Our target is the bacterial small ribosomal subunit protein bS20: MANHLSALKRARQTTKRTATNRANTSSLRTQLRVLRETLEKGDKAAAEQIYRQTVSALDKAIQKGTLHENTASRYKSRLGKRVSAIK

We start from this 68-residue minibinder: SEEEATIVAKLTKMELIAAGVRYLLEQVVEEEPEDGEDAEEDERNIAAVMSVLDEMLLEALIKELAAQ

Predicted complex (target, then binder):
Amino acid sequence: MANHLSALKRARQTTKRTATNRANTSSLRTQLRVLRETLEKGDKAAAEQIYRQTVSALDKAIQKGTLHENTASRYKSRLGKRVSAIK
Amino acid sequence: SEEEATIVAKLTKMELIAAGVRYLLEQVVEEEPEDGEDAEEDERNIAAVMSVLDEMLLEALIKELAAQ
Repeated sequence: MANHLSALKRARQTTKRTATNRANTSSLRTQLRVLRETLEKGDKAAAEQIYRQTVSALDKAIQKGTLHENTASRYKSRLGKRVSAIK
Repeated sequence: SEEEATIVAKLTKMELIAAGVRYLLEQVVEEEPEDGEDAEEDERNIAAVMSVLDEMLLEALIKELAAQ
């Protein structure tokens, strides 16, 4: 783990550069549009993948004190219901 | 460099995950609001979760790079 600060700095610099280049890149915009349409149509596999990331982020936000536990629980319940309803 | 290309590809995947998470959160906050909730609080809650998600994804990337 000796270079984790350097790796973080490089990742932040690359993220800034990628966002700038993305303004001119239709491939990424197309992928984002497809993802949104896939989730809107209720693709179960895509929704389950994103659901797990969402639940993890909600739990972490509770631990950091930036989201109330009751709010997170309500969001998780609503999210779980949506994902379970996808065939 | 090849290392930079790999990092960029992983960052692109992180952006797709973040977009999906934001979409789902937007859907669930639009459902039946409870007393005391308003659009301003919903925006704050989404922002808080997205900030945490960005940290989680970046931390995972750094751990992956450190393992190389």

The site is almost entirely helical. The binder's first helix lies along target residues including L32, L39, I50 and L79. Its second helix covers the target's A57 and L58, and both helices meet the target's Y75. Around them, binder glutamates pair with positive target residues such as K64 and R82.

All the structures and outcomes we will see are computed, not measured. Each trial edits the best design so far, which we will call the working design.

## Trial 1: I17W and G20W

We begin with two tryptophans in the first helix, I17W and G20W, and the design ranks worse. W17 keeps the target's Q53 and adds Q49. Where glycine only grazed the target's L35, L39 and I50, W20 presses against all three, plus A46. But the binder's L24 loses target I50. The bulk may displace existing packing, though we cannot blame either edit alone.

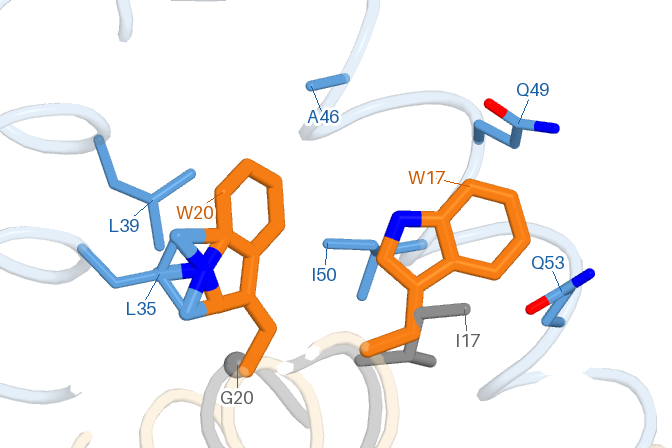
I17W and G20W near target L35, L39, I50 and Q53, with old side chains gray, new ones orange and target residues blue. These views use one predicted model apiece and draw its polar contacts as dashes; only those that persist from model to model count as bonds in the text.

## Trial 2: G20D

G20D, on its own, also ranks worse. The aspartate rests against the target's L35 and I50, while binder I17 loses target Q53 and binder V21 loses target I50. A likely cost is taking a charge out of water and setting it among nonpolar side chains.

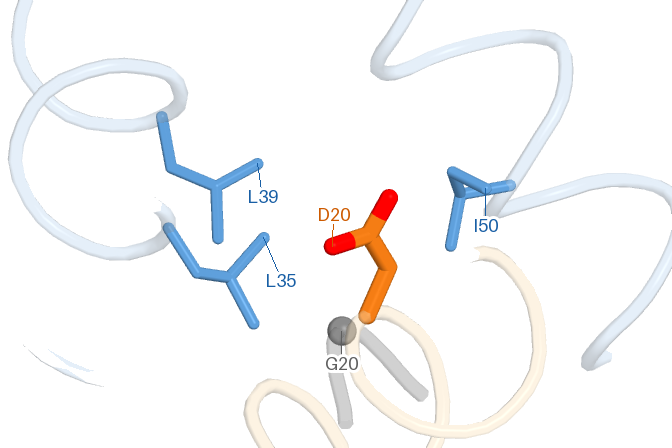
G20D beside target L35, L39 and I50.

## Trial 3: N45S

In the second helix, N45S ranks worse. Asparagine touches the target's L67 and Y75 and hydrogen-bonds to that tyrosine. Serine still touches Y75, but loses both the bond and L67, probably because it is too short.

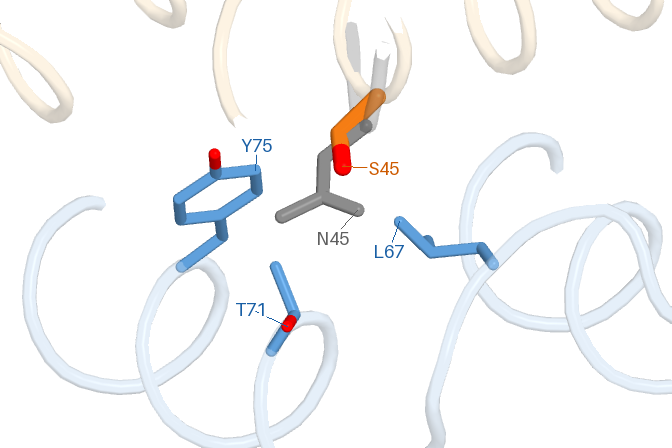
N45S with target L67, T71 and Y75.

## Trial 4: G20V and N45F

Now take one edit in each helix, G20V and N45F. The result ranks far worse. The binder cannot be placed reliably, so we have no new contacts to read. Both edits add bulk, and phenylalanine's side chain cannot make asparagine's hydrogen bond, but their effects are not separable here.

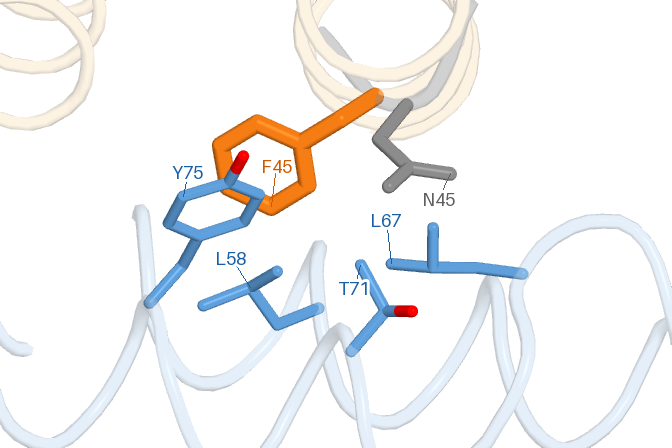
N45F among target L58, L67, T71 and Y75.

## Trial 5: L16S and I62F

Pairing L16S in the first helix with I62F in the second gives a worse ranking. Leucine sat against the target's Q31 and L32, whereas serine only brushes Q31 and L35. At binder position 62, phenylalanine trades the target's H4 and L8 for R12. Lost nonpolar packing at either position could be responsible.

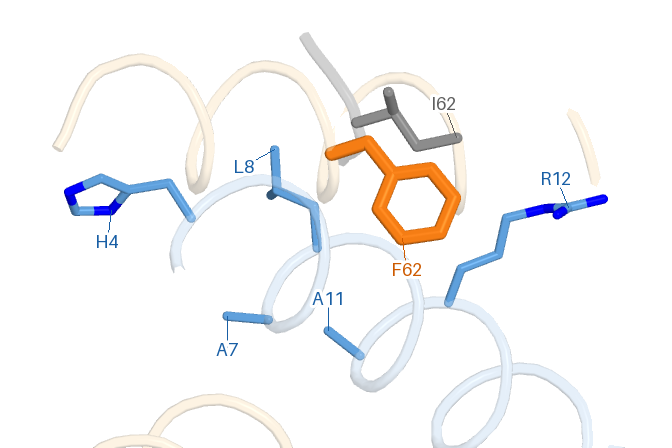
I62F near target H4, L8 and R12.

## Trial 6: V49M

With V49M, in the middle of the second helix, the design ranks far worse. Valine nestles against the target's A57 and L58; with methionine, no trustworthy arrangement of the complex emerges. Perhaps a long, unbranched side chain fits this spot poorly.

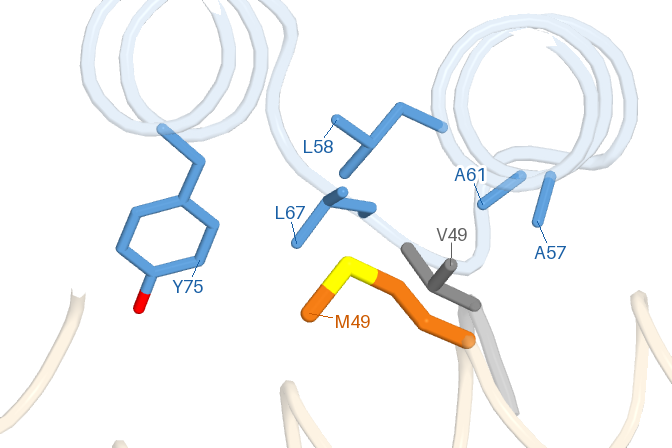
V49M with target A57, L58, L67 and Y75.

## Trial 7: A39R

A39R, early in the second helix, ranks better and enters the working design. Neither alanine nor arginine keeps a contact with the target. Elsewhere, binder E37 gains a salt bridge to target R78, binder V21 shifts from target I50 to Q53, and binder V52 loses target A57. The benefit seems indirect, and these contacts do not establish its cause.

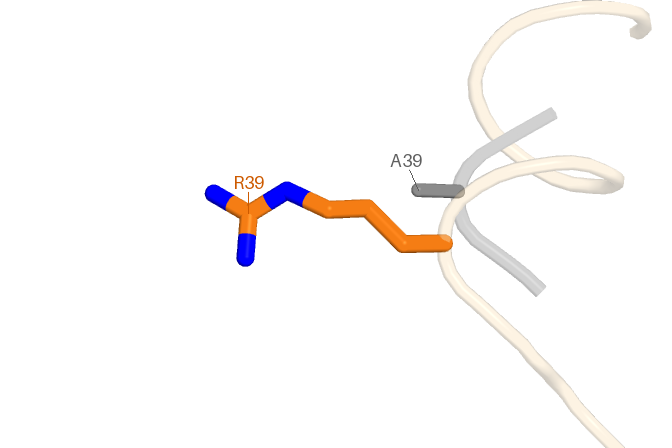
A39R, with no target residue near enough to draw.

## Trial 8: V21S

Back in the first helix, V21S ranks worse than our new working design. Valine's packing against the target's Q53 and T54 gives way to a hydrogen bond with T54, and binder E37 loses its bridge to target R78. Even beside polar residues, a hydrogen bond apparently need not repay lost packing.

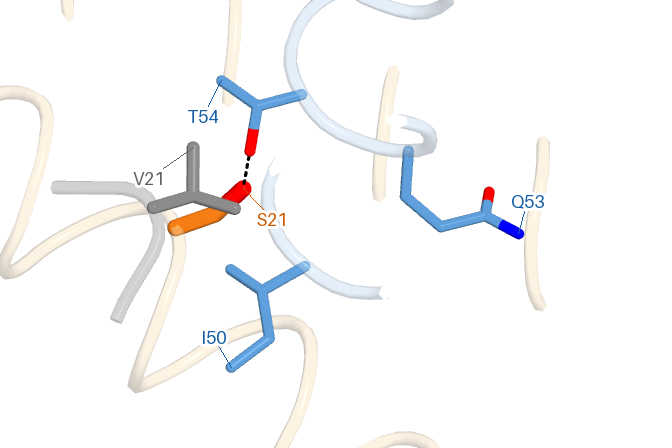
V21S beside target I50, Q53 and T54.

## Trial 9: A18K and L24M

Two first-helix edits, A18K and L24M, together rank better, and we carry both forward. Binder position 18 has no lasting target contact before or after. Methionine keeps leucine's partners, the target's I50 and L79, and also reaches A47. Its flexible chain plausibly suits this nonpolar patch, although neither edit is tested alone. The gain comes despite binder E37 losing its bridge to target R78.

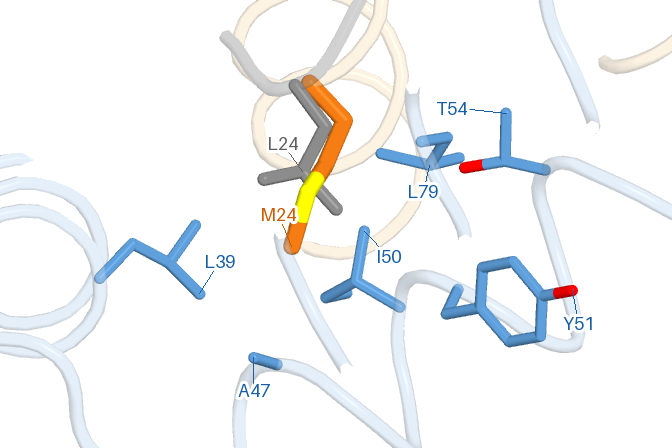
L24M among target A47, I50 and L79.

## Trial 10: N45Y

We return to the second helix with N45Y, which ranks worse. The ring retains the target's L67 and Y75 and adds T71, but the hydrogen bond to Y75 disappears. Smaller and larger replacements have now both lost that bond and fallen behind, suggesting that asparagine's particular geometry matters.

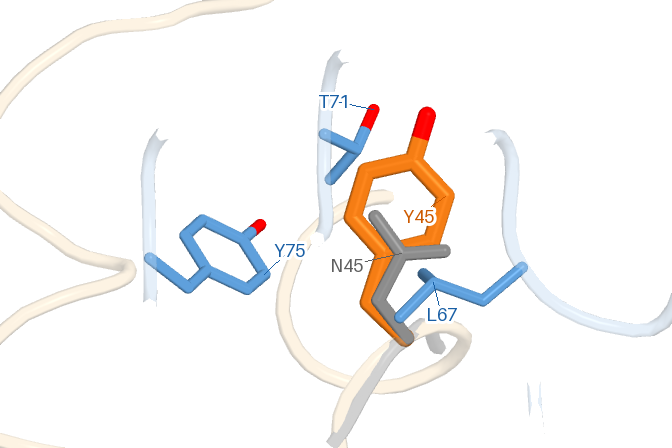
N45Y with target L67, T71 and Y75.

## Trial 11: V8A

Early in the first helix, V8A leaves the ranking about the same. Valine skimmed the target's T18, while alanine meets R22. Binder I7 and A66 pick up target T18 and A7, respectively, but binder I62 loses target L8. These shifts may cancel out, and we keep V8.

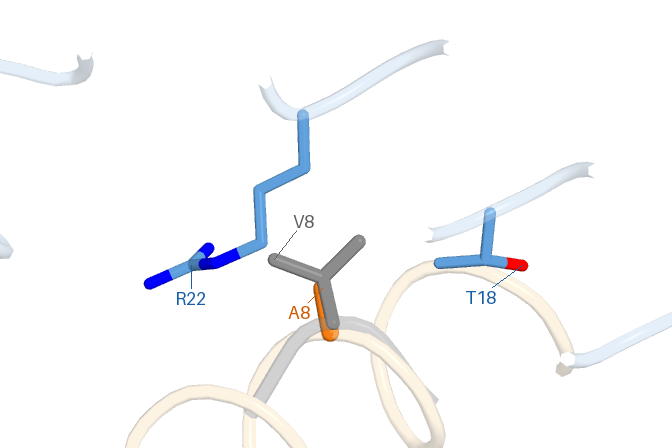
V8A near target T18 and R22, with the old binder laid onto the new pose.

## Trial 12: E32D and A67S

E32D in the connecting loop, with A67S near the binder's end, makes little difference to the ranking. Glutamate has no stable partner in the working design, whereas aspartate forms a salt bridge with target R78. Binder D35 also pairs with target R74, and position 67 remains without a partner. Water may compete with these bridges, limiting their value. Neither edit is kept.

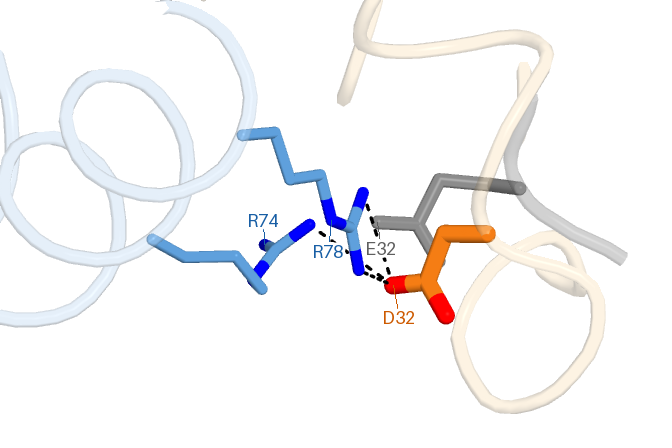
E32D beside target R74 and R78.

## Trial 13: V49I

V49I, in the second helix, ranks about level with the working design. Isoleucine keeps the target's A57 and L58 and extends to L67 and Y75, while binder E15 loses target L28. Unlike methionine, isoleucine branches near the backbone as valine does, which may explain why it is tolerated. Valine stays.

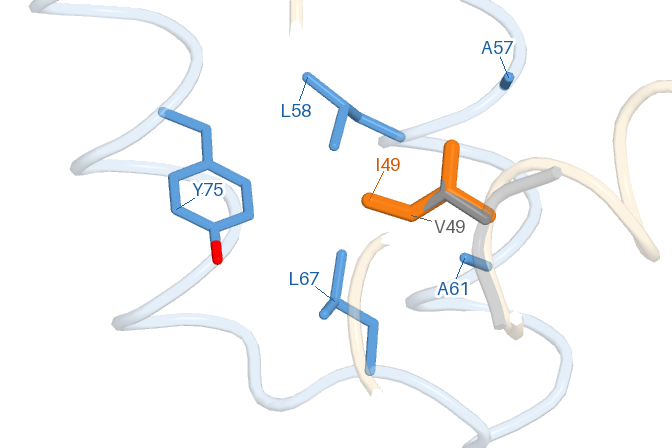
V49I among target A57, L58, L67 and Y75.

## Trial 14: E32D

Alone, the loop edit E32D ranks about the same and is not adopted. This time aspartate only grazes the target's R78, so the salt bridge we saw earlier does not look like a dependable feature.

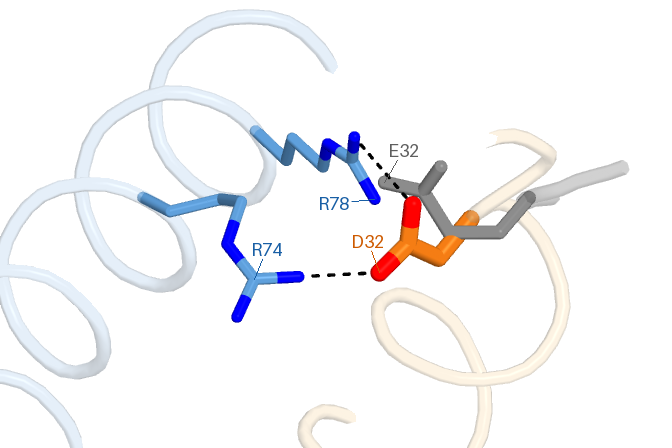
E32D with target R74 and R78.

## Trial 15: T6L and V8A

Combine T6L and V8A in the first helix, and the ranking hardly moves. Neither threonine nor leucine settles against the target. Binder A8 again meets target R22, with much the same exchanges as before, and binder I7 also reaches target T14. The leucine seems to add little, and the working design stands.

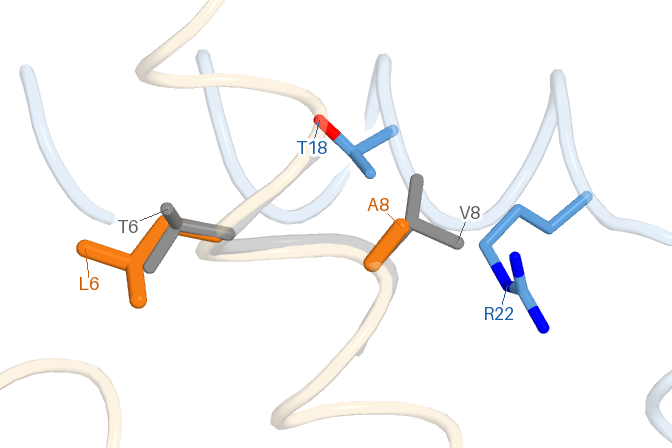
T6L and V8A with target T18 and R22, the old binder laid onto the new pose.

## Trial 16: A48K

A48K, in the second helix, brings no clear change in rank. Lysine, like alanine, makes only glancing contact with the target's T66. Binder E37 regains its bridge to target R78 without evident benefit, and the edit is left out.

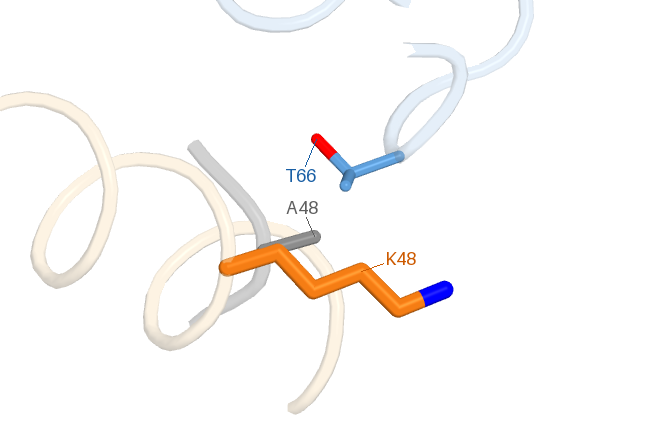
A48K beside target T66.

## What this target wants

The best design carries A18K, L24M and A39R: SEEEATIVAKLTKMELIKAGVRYMLEQVVEEEPEDGEDREEDERNIAAVMSVLDEMLLEALIKELAAQ

It ranks far better than the start, and its interface is predicted with confidence.

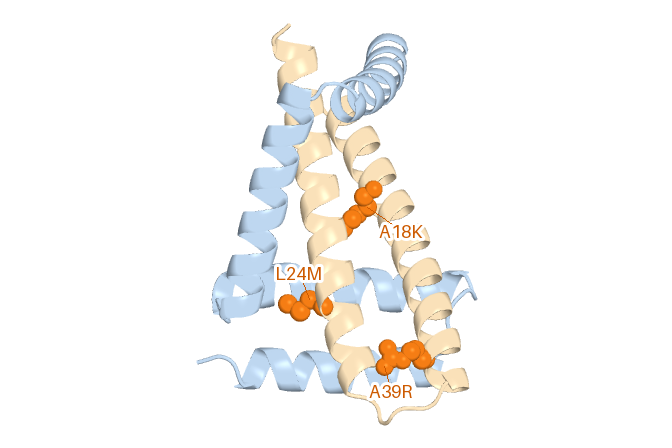
The final complex, with the target pale blue, the binder pale orange and side chains that differ from the start as orange spheres.

So what do the predictions favor? On the binder's first helix, they favor a largely nonpolar face built from L16, I17, V21, Y23, M24, L25, V28 and V29, with M24 reaching the target's A47, I50 and L79. On the second, they favor asparagine at 45, hydrogen-bonded to target Y75, and valine or isoleucine at 49. Binder V52, L53 and M56 continue the packing around target A57 and K60.

Binder E31 and E55 supply negative partners for target R82 and K64, while extra salt bridges near the loop bring no clear gain. K18 and R39 belong to the best design without steady target contacts, and only R39 is shown to help alone.

The predictions argue against serine at binder position 21, methionine at 49 and the replacements tried at 45. At 20 they favor glycine over aspartate and, judging only from paired edits, over bulkier residues. For this target, adding contacts is not enough to make a design rank better.